Mutating a nanobody against Paenibacillus CheW

The target is the chemotaxis protein CheW from Paenibacillus: MNEWGEEMTVRRLLPVTDTEEVGIVEFLLGNDLYCTYVQQVREVINTIPVTPVPLAHPYMEGLIQFRGEAIAVIDLAKCFGYPSARRTGQIQGKYIIAEMKNNKAAAFHVHEALRINQFNPAKMNQTIEAVQVQRGFSQRIVQVEGKLLVLLDFEKVIETISAD

The starting binder is a 116-residue nanobody (VHH): EVQLVESGGGLVQAGGSLRLFCAASGFTFSGFEMAWLRQAPGKRREWVALINTNGNTFYADSVKDRFTISRDNAKNTVSLQMNSLKPEDTAIYFCARFSPSANPLWGQGTQVTVSS

The predicted pose of the binder on its target:
């Protein structure tokens, strides 16, 4: 059972359990189920105003100021071929604030954030598949109790965008 | 009414090919990710292939590079091309519709038997 009650990283909200369990944050791009590693996620927030950055990468929306830090906002839906969460000119969706290398953060703009979950890859109905690459991005499939989710490593998403 | 109906199963020799079809009705097909799963005798049901609403495709490791999932939103169908079939591919194959907010919808399944 997960506990929500401390001002700590999302990782501290997972129960102390078998080291083989994998924690995930579930979210939507379009109507499709995605997830990312819970230990990469600091916080999920409502969108806040974005300052555009001239000549930024097409997948970067701009910068936000959050808790005294300037954070790049990545249009994750656009990365994977969905309409942007900002396509209509209205701010909608959620930002998943993720921990990057060197204590830096990035915000991943998604259509909806759903829940925190966990699974054990050793169980028959809770599996994690090998990496598959589409649109230049590494992706995996996680099967959890009859759901299929596309697992993203946010570090690798940033690495892919930075190398472009 | 909401239905998924699989077809195209049968008996095939190892190394052969087979194409499965799934016809969907009663819902806005293009708005849902679709999958094929299979269940072999005495085993739990396992996923085989997934196709997202944006057309991206994913495969279980056991079938990668041999099977191809595709969708035709105009005809409300999803299909599974199965090449280089092995006896261990013998199973009942199910088409499934996944939704963020509801339980998966299943068809009745179609039998695929691969003989050596």
């Amino acid at each position: 059972m997960n506990e929500w009650g401390e001002e700590m990283t999302v990782r501290r909200l997972l129960p102390v359990t078998d080291t083989e369990e994998v924690g995930i944050v579930e979210f939507l791009l379009g109507n499709d189920l995605y997830c990312t590693y819970v230990q990469q996620v600091r916080e999920v927030i409502n969108t806040i105003p974005v300052t555009p950055v001239p000549l930024a990468h097409p997948y970067m929306e701009g910068l936000i100021q959050f808790r005294g830090e300037a954070i790049a906002v990545i249009d994750l839906a656009k990365c994977f071929g969905y309409p942007s969460a900002r396509r209509t000119g209205q701010i909608q969706g959620k930002y998943i604030i993720a921990e990057m290398k060197n204590n830096k953060a990035a915000a991943f703009h998604v259509h909806e954030a759903l829940r925190i979950n966990q699974f054990n890859p050793a169980k028959m109905n809770q599996t994690i598949e090998a990496v598959q690459v589409q649109r230049g991005f590494s992706q995996r499939i996680v099967q959890v109790e009859g759901k299929l989710l596309v697992l993203l490593d946010f570090e690798k998403v940033i690495e892919t965008i930075s190398a472009d | 009414e909401v239905q998924l109906v699989e077809s195209g199963g049968g008996l095939v020799q190892a190394g052969g090919s087979l194409r499965l079809f799934c016809a969907a009705s009663g819902f806005t097909f293009s708005g849902f990710e679709m999958a094929w799963l299979r269940q072999a005798p005495g085993k739990r049901r396992e996923w085989v292939a997934l196709i997202n609403t944006n057309g991206n495709t994913f495969y279980a490791d056991s079938v990668k590079d041999r099977f191809t999932i595709s969708r035709d939103n105009a005809k409300n169908t999803v299909s599974l091309q199965m090449n280089s079939l092995k006896p261990e591919d013998t199973a009942i194959y199910f088409c499934a519709r996944f939704s963020p907010s509801a339980n998966p919808l299943w068809g009745q399944g179609t039998q695929v038997t691969v003989s050596s």

The site combines hydrophobic strand residues of the target (L28, I141, L148, V150) with aromatic ones (Y34, F80, Y82), the acids D32 and E129, and the glutamines Q132, Q134 and Q139. The nanobody covers much of it with CDR2, helped by CDR1, CDR3 and framework residues such as W47. Numbering runs sequentially along each chain and follows no antibody scheme.

Every structure here is predicted, and every effect comes from a computed assessment of the interface, with nothing measured. Each trial is made on, and compared with, the best design so far, called the incumbent.

1. N52R changes a CDR2 asparagine that rests against target D32 and hydrogen bonds to target Y34 and Y82. Predicted affinity decreases sharply, and the variant cannot be placed reliably on CheW. Arginine looks like a natural partner for the nearby aspartate, but its long, charged side chain may be hard to accommodate beside the tyrosines.

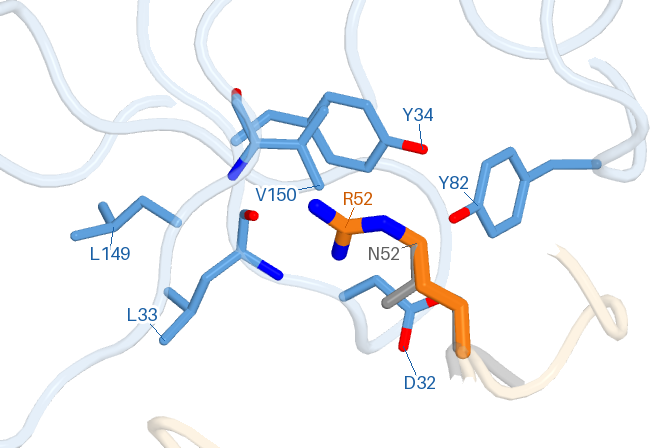
N52R laid onto the earlier pose near target D32, Y34 and Y82, with the old side chain gray, the new one orange and target residues blue. Only one of the repeated predictions is pictured each time, with dashes for its possible hydrogen bonds; the discussion ignores those that don't recur across predictions.

2. T57Q+F58W alters neighbors in CDR2. T57 makes a backbone hydrogen bond to target Q134, while F58 lies against target Q132, Q134, Q139, I141 and V150. The pair is predicted to bind far worse, with no dependable binding geometry. Tryptophan may be too large for the phenylalanine's space, though the mutations cannot be judged separately.

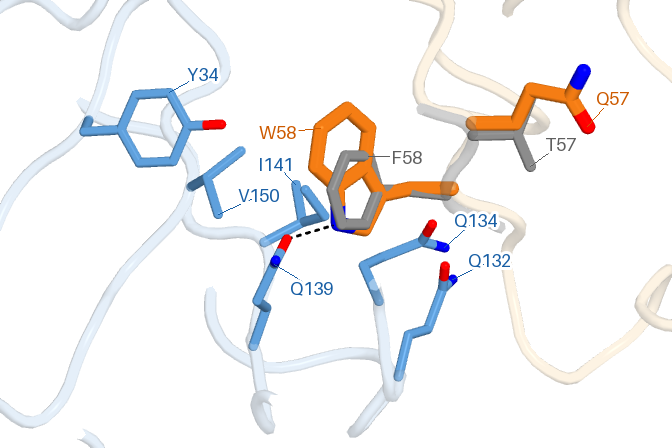
T57Q+F58W with target Q132, Q134, Q139, I141 and V150.

3. E33M replaces a CDR1 glutamate that sits close to the like-charged target D32. The modelled interaction gets stronger, and this becomes the incumbent. M33 contacts target L148, binder L50 picks up target I141, and binder P100 reaches target L33, although binder N52 loses its hydrogen bond to target Y82. The likely benefit is the exchange of charge repulsion for hydrophobic contact.

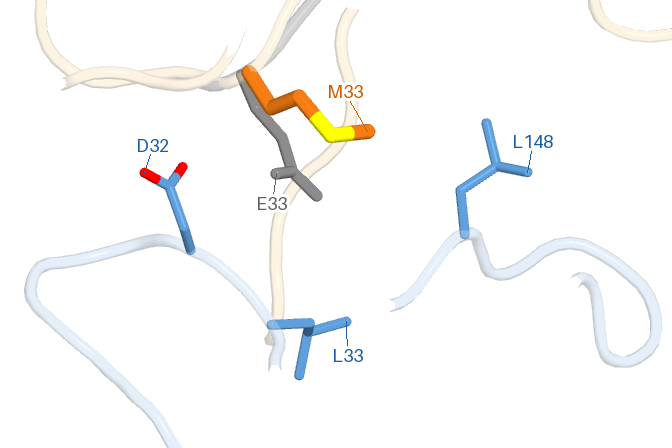
E33M beside target D32, L33 and L148.

4. Y59Q changes a CDR2 tyrosine that meets target Q132 through a backbone hydrogen bond. The mutation is expected to enhance affinity and is kept, making the incumbent E33M+Y59Q. Glutamine forms the same backbone bond, so the contacts do not explain the gain.

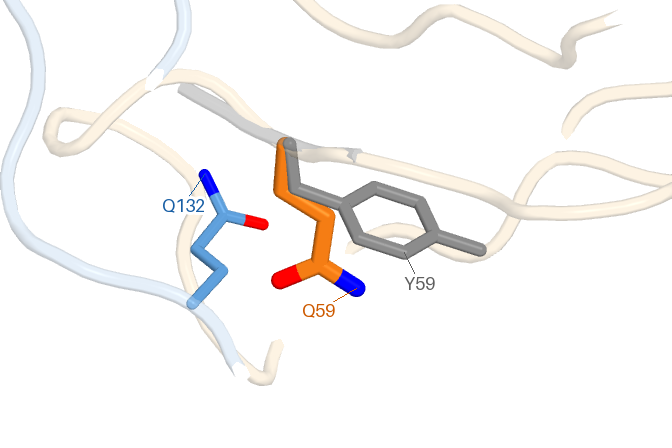
Y59Q next to target Q132.

5. N56F puts an aromatic ring in place of a CDR2 asparagine that leans on target Q134 and R135. The modelled interface deteriorates greatly. F56 keeps those neighbors and adds target F80 and Q139, while binder F58 loses touch with target Q134. In this background the ring may disturb adjacent packing, so extra contacts need not mean a better fit.

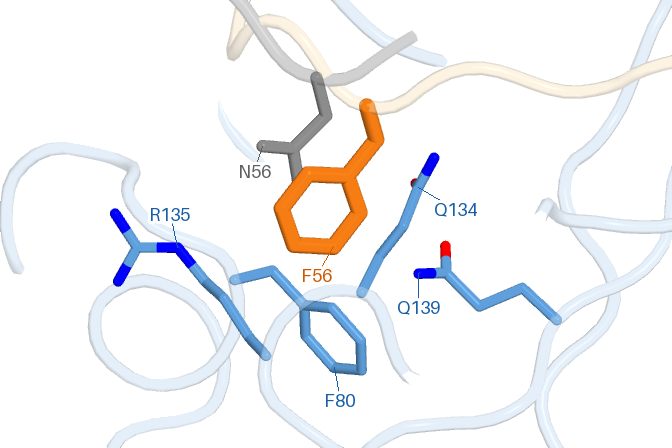
N56F among target F80, Q134, R135 and Q139.

6. N52H+F98S changes N52, which now just touches target D32, and the CDR3 phenylalanine lying on target L148. Predicted affinity is essentially unchanged, and the incumbent stays. H52 contacts target D32, Y34 and V150 and hydrogen bonds to target Y82. S98 finds no lasting partner, and binder M33 moves from target L148 to D32 and L33. A gain at 52 may offset a loss at 98, but both mutations could also be nearly neutral.

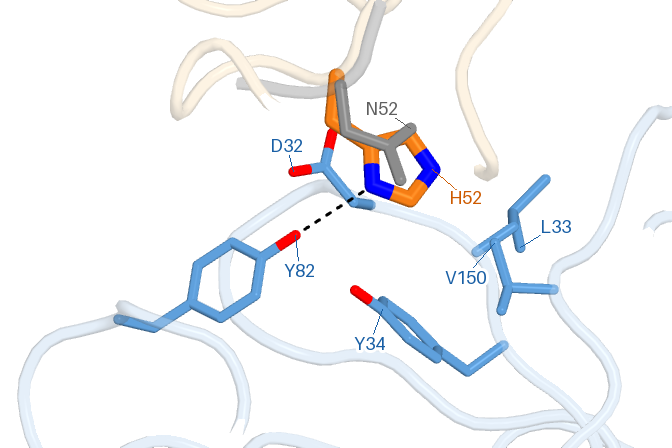
N52H with target D32, Y34, Y82 and V150.

7. N54F replaces a CDR2 asparagine that hydrogen bonds to the backbone of target F80 and to target Y82, against which it also packs. The modelled interaction gets much weaker. F54 touches target Y82 and P83 without those bonds, and the nanobody shifts, taking its W47 from target E129 and I141 to Q126 and I128. The small amide probably helps fix the loop's position in a way that a ring cannot.

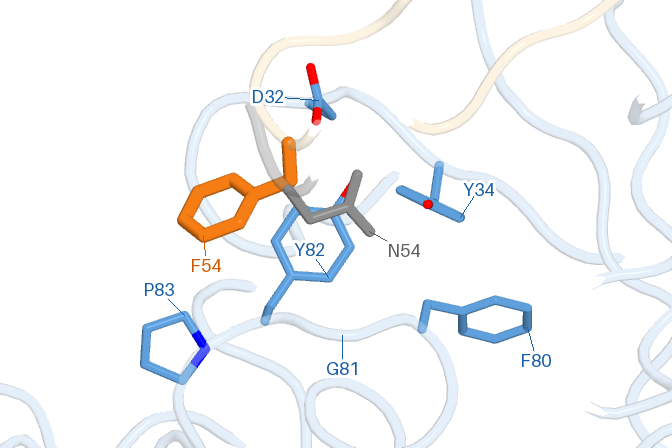
N54F near target F80, Y82 and P83.

8. N52R+N56R places arginines where the asparagines touch target D32 (from position 52) and target Q134 and R135 (from 56). This is expected to reduce affinity severely, and no trustworthy complex emerges. N52R was already damaging on the starting design and may be enough to explain it. Repulsion between binder R56 and target R135 could add to the cost.

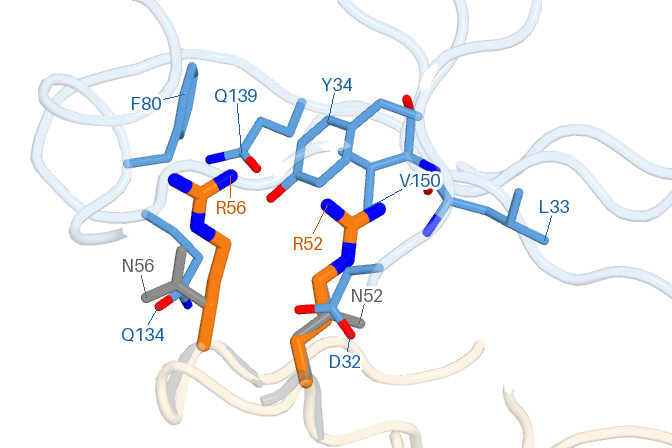
N52R+N56R laid onto the earlier pose, with target D32, Y34, F80 and Q134.

9. T57L+P100M changes the threonine with the backbone bond to target Q134 and the CDR3 proline that sits against target L28, N31 and L33. Predicted binding is far worse, and the placement is too uncertain to read contacts from. Proline and the branched threonine both restrict the backbone, so either replacement might loosen a loop.

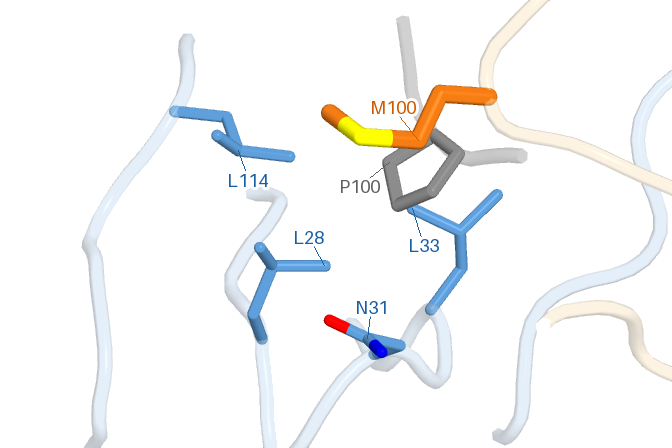
P100M with target L28, N31 and L33.

10. F32P+N52T alters a CDR1 phenylalanine that only grazes target N31, along with the asparagine on target D32. There is a large decrease in predicted affinity. T52 still meets target D32, while P32 has no stable contact. Binder G31 loses its backbone bond to target N31, and binder M33 and L50 both leave target L148. Proline may distort CDR1, although a contribution from threonine cannot be excluded.

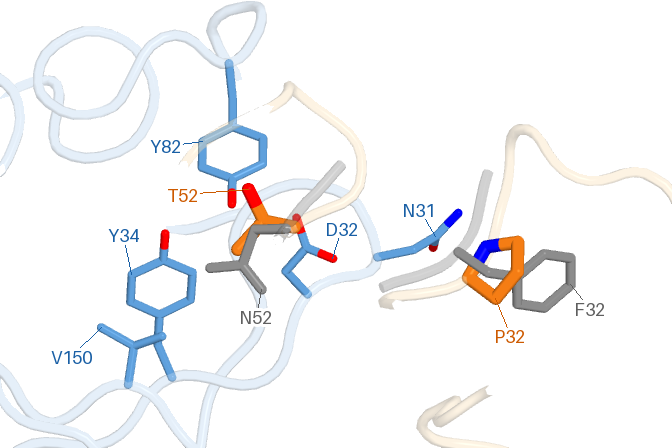
F32P+N52T near target N31, D32 and Y34.

11. N52K swaps the asparagine resting on target D32 for lysine. The variant is predicted to bind much worse and has no well-defined position on the target. Together with the arginine results, this suggests that a long cation suits the spot poorly, perhaps because target Y34 and V150 make its surroundings partly nonpolar.

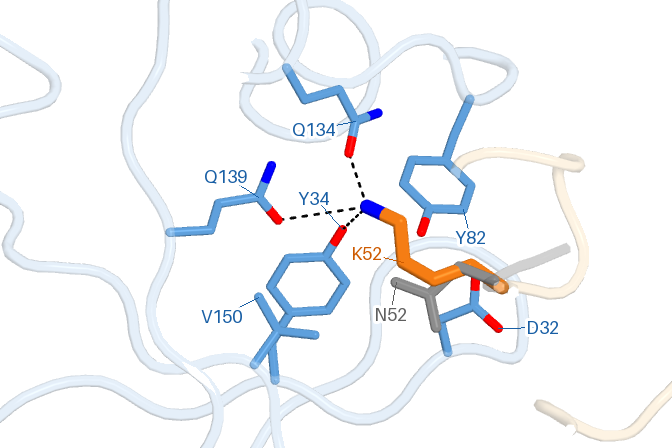
N52K with target D32, Y34, Y82 and V150.

12. F58H puts a smaller, polar ring where phenylalanine contacts target I141 and V150 and the glutamines Q132, Q134 and Q139. The modelled interface deteriorates markedly. H58 hydrogen bonds to target Q132 and Q139 and still touches I141, but no longer reaches Q134 or V150. Binder N56 also comes away from target Q134 and R135. The new hydrogen bonds apparently do not repay the lost packing.

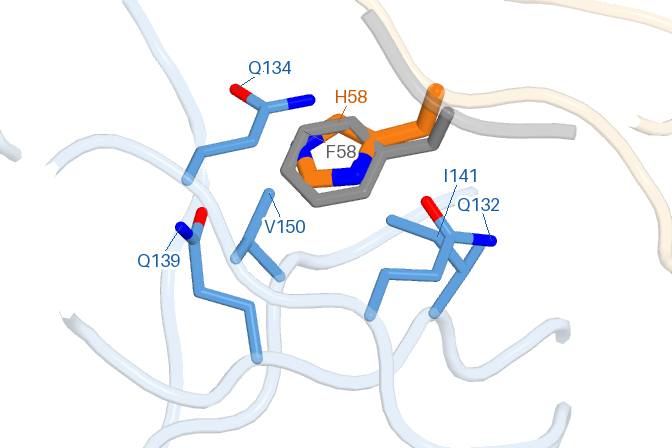
F58H among target Q132, Q134, Q139, I141 and V150.

13. M33L+F58G exchanges the methionine on target L148 for leucine and removes the ring lying between target I141, V150 and the glutamines. Predicted affinity decreases steeply, with no convincing arrangement of the chains. Glycine would leave a gap and make the backbone more flexible, so it is the likelier cause, but M33L is not tested alone.

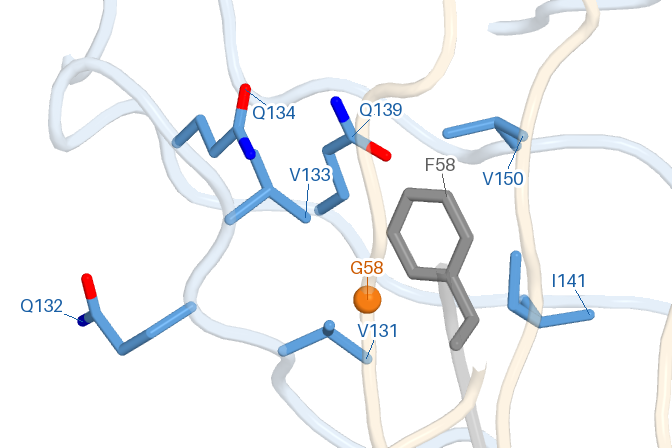
F58G with target Q132, Q134, Q139, I141 and V150.

14. F58A trims that same ring, with its contacts to target I141, V150 and the glutamines, to a methyl group. The modelled interaction becomes far weaker. A58 reaches only target I141, and binder N54 loses its hydrogen bond to target Y82. This single mutation supports the idea that the patch needs the bulk of phenylalanine as well as its nonpolar character.

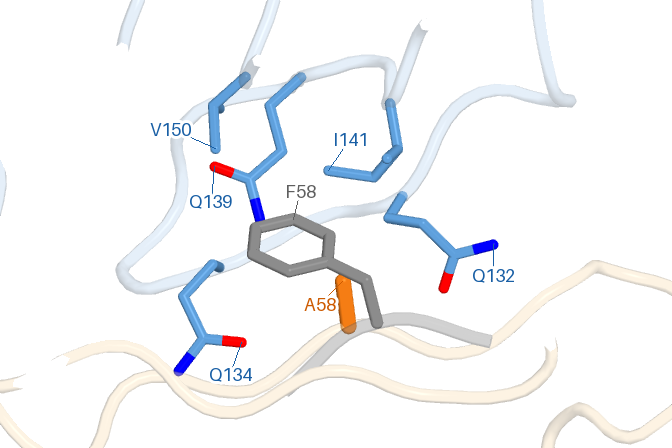
F58A near target Q139, I141 and V150.

15. N52L+N56F puts hydrophobic side chains in place of the asparagine on target D32 and the one on target Q134 and R135. The modelled interface improves, and both mutations join the incumbent. L52 lies against target D32, Y34 and V150, F56 against target F80, Q134, R135 and Q139, and binder M33 adds contact with target D32. N56F alone was strongly unfavorable with the same partners, so leucine makes the difference in this background, plausibly by filling the space beside target Y34 and V150. Without N52L on its own, it is unclear whether F56 now helps or is merely tolerated.

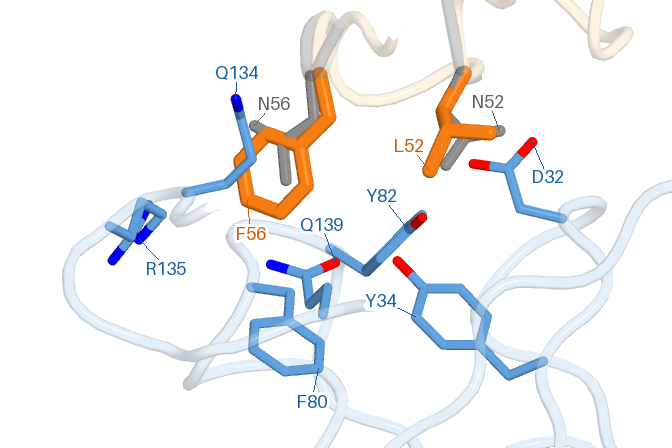
N52L+N56F with target D32, Y34, F80, Q134, R135 and Q139.

16. L52R replaces the leucine that contacts target D32, Y34 and V150. The mutation is expected to reduce affinity greatly, and the complex can no longer be modelled with confidence. Length and charge again seem to be the problem, outweighing any attraction to the aspartate.

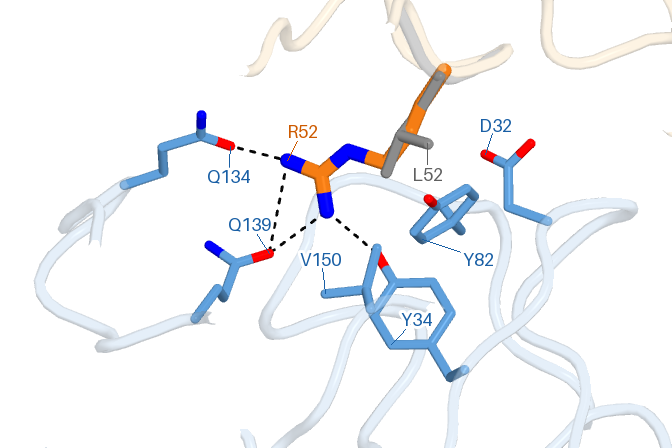
L52R beside target D32, Y34, Y82 and V150.

The best design overall is E33M+N52L+N56F+Y59Q, which has a confidently modelled interface and is predicted to bind far better than the start. Its sequence is: EVQLVESGGGLVQAGGSLRLFCAASGFTFSGFMMAWLRQAPGKRREWVALILTNGFTFQADSVKDRFTISRDNAKNTVSLQMNSLKPEDTAIYFCARFSPSANPLWGQGTQVTVSS

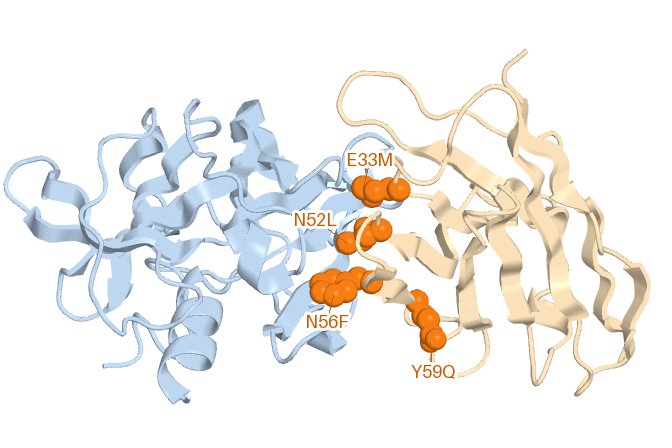
The whole final complex, with CheW pale blue, the nanobody pale orange and the side chains of E33M, N52L, N56F and Y59Q as orange spheres.

Against this target, the predictions favor a binder whose CDR2 carries the interface. Position 58 does best as phenylalanine, spanning target I141, V150 and the glutamines. Position 52 suits a medium-sized, uncharged side chain, with leucine plus F56 the best combination tried. Position 54 favors asparagine, which hydrogen bonds to target F80 and Y82, while binder T53 bonds to target D32 and positions 57 and 59 supply backbone bonds. Glutamine is preferred to tyrosine at 59 for reasons the contacts do not show. Around CDR2, binder position 33 favors nonpolar methionine, which joins binder W47, L50 and F98 on target L148.

The predictions argue against glutamate at binder position 33, arginine or lysine at 52, phenylalanine at 54, a smaller or more polar residue at 58, and F56 while 52 is still asparagine. Proline at 32, tryptophan at 58 and replacements of T57 or P100 also deserve caution, although each is tested only as part of a pair.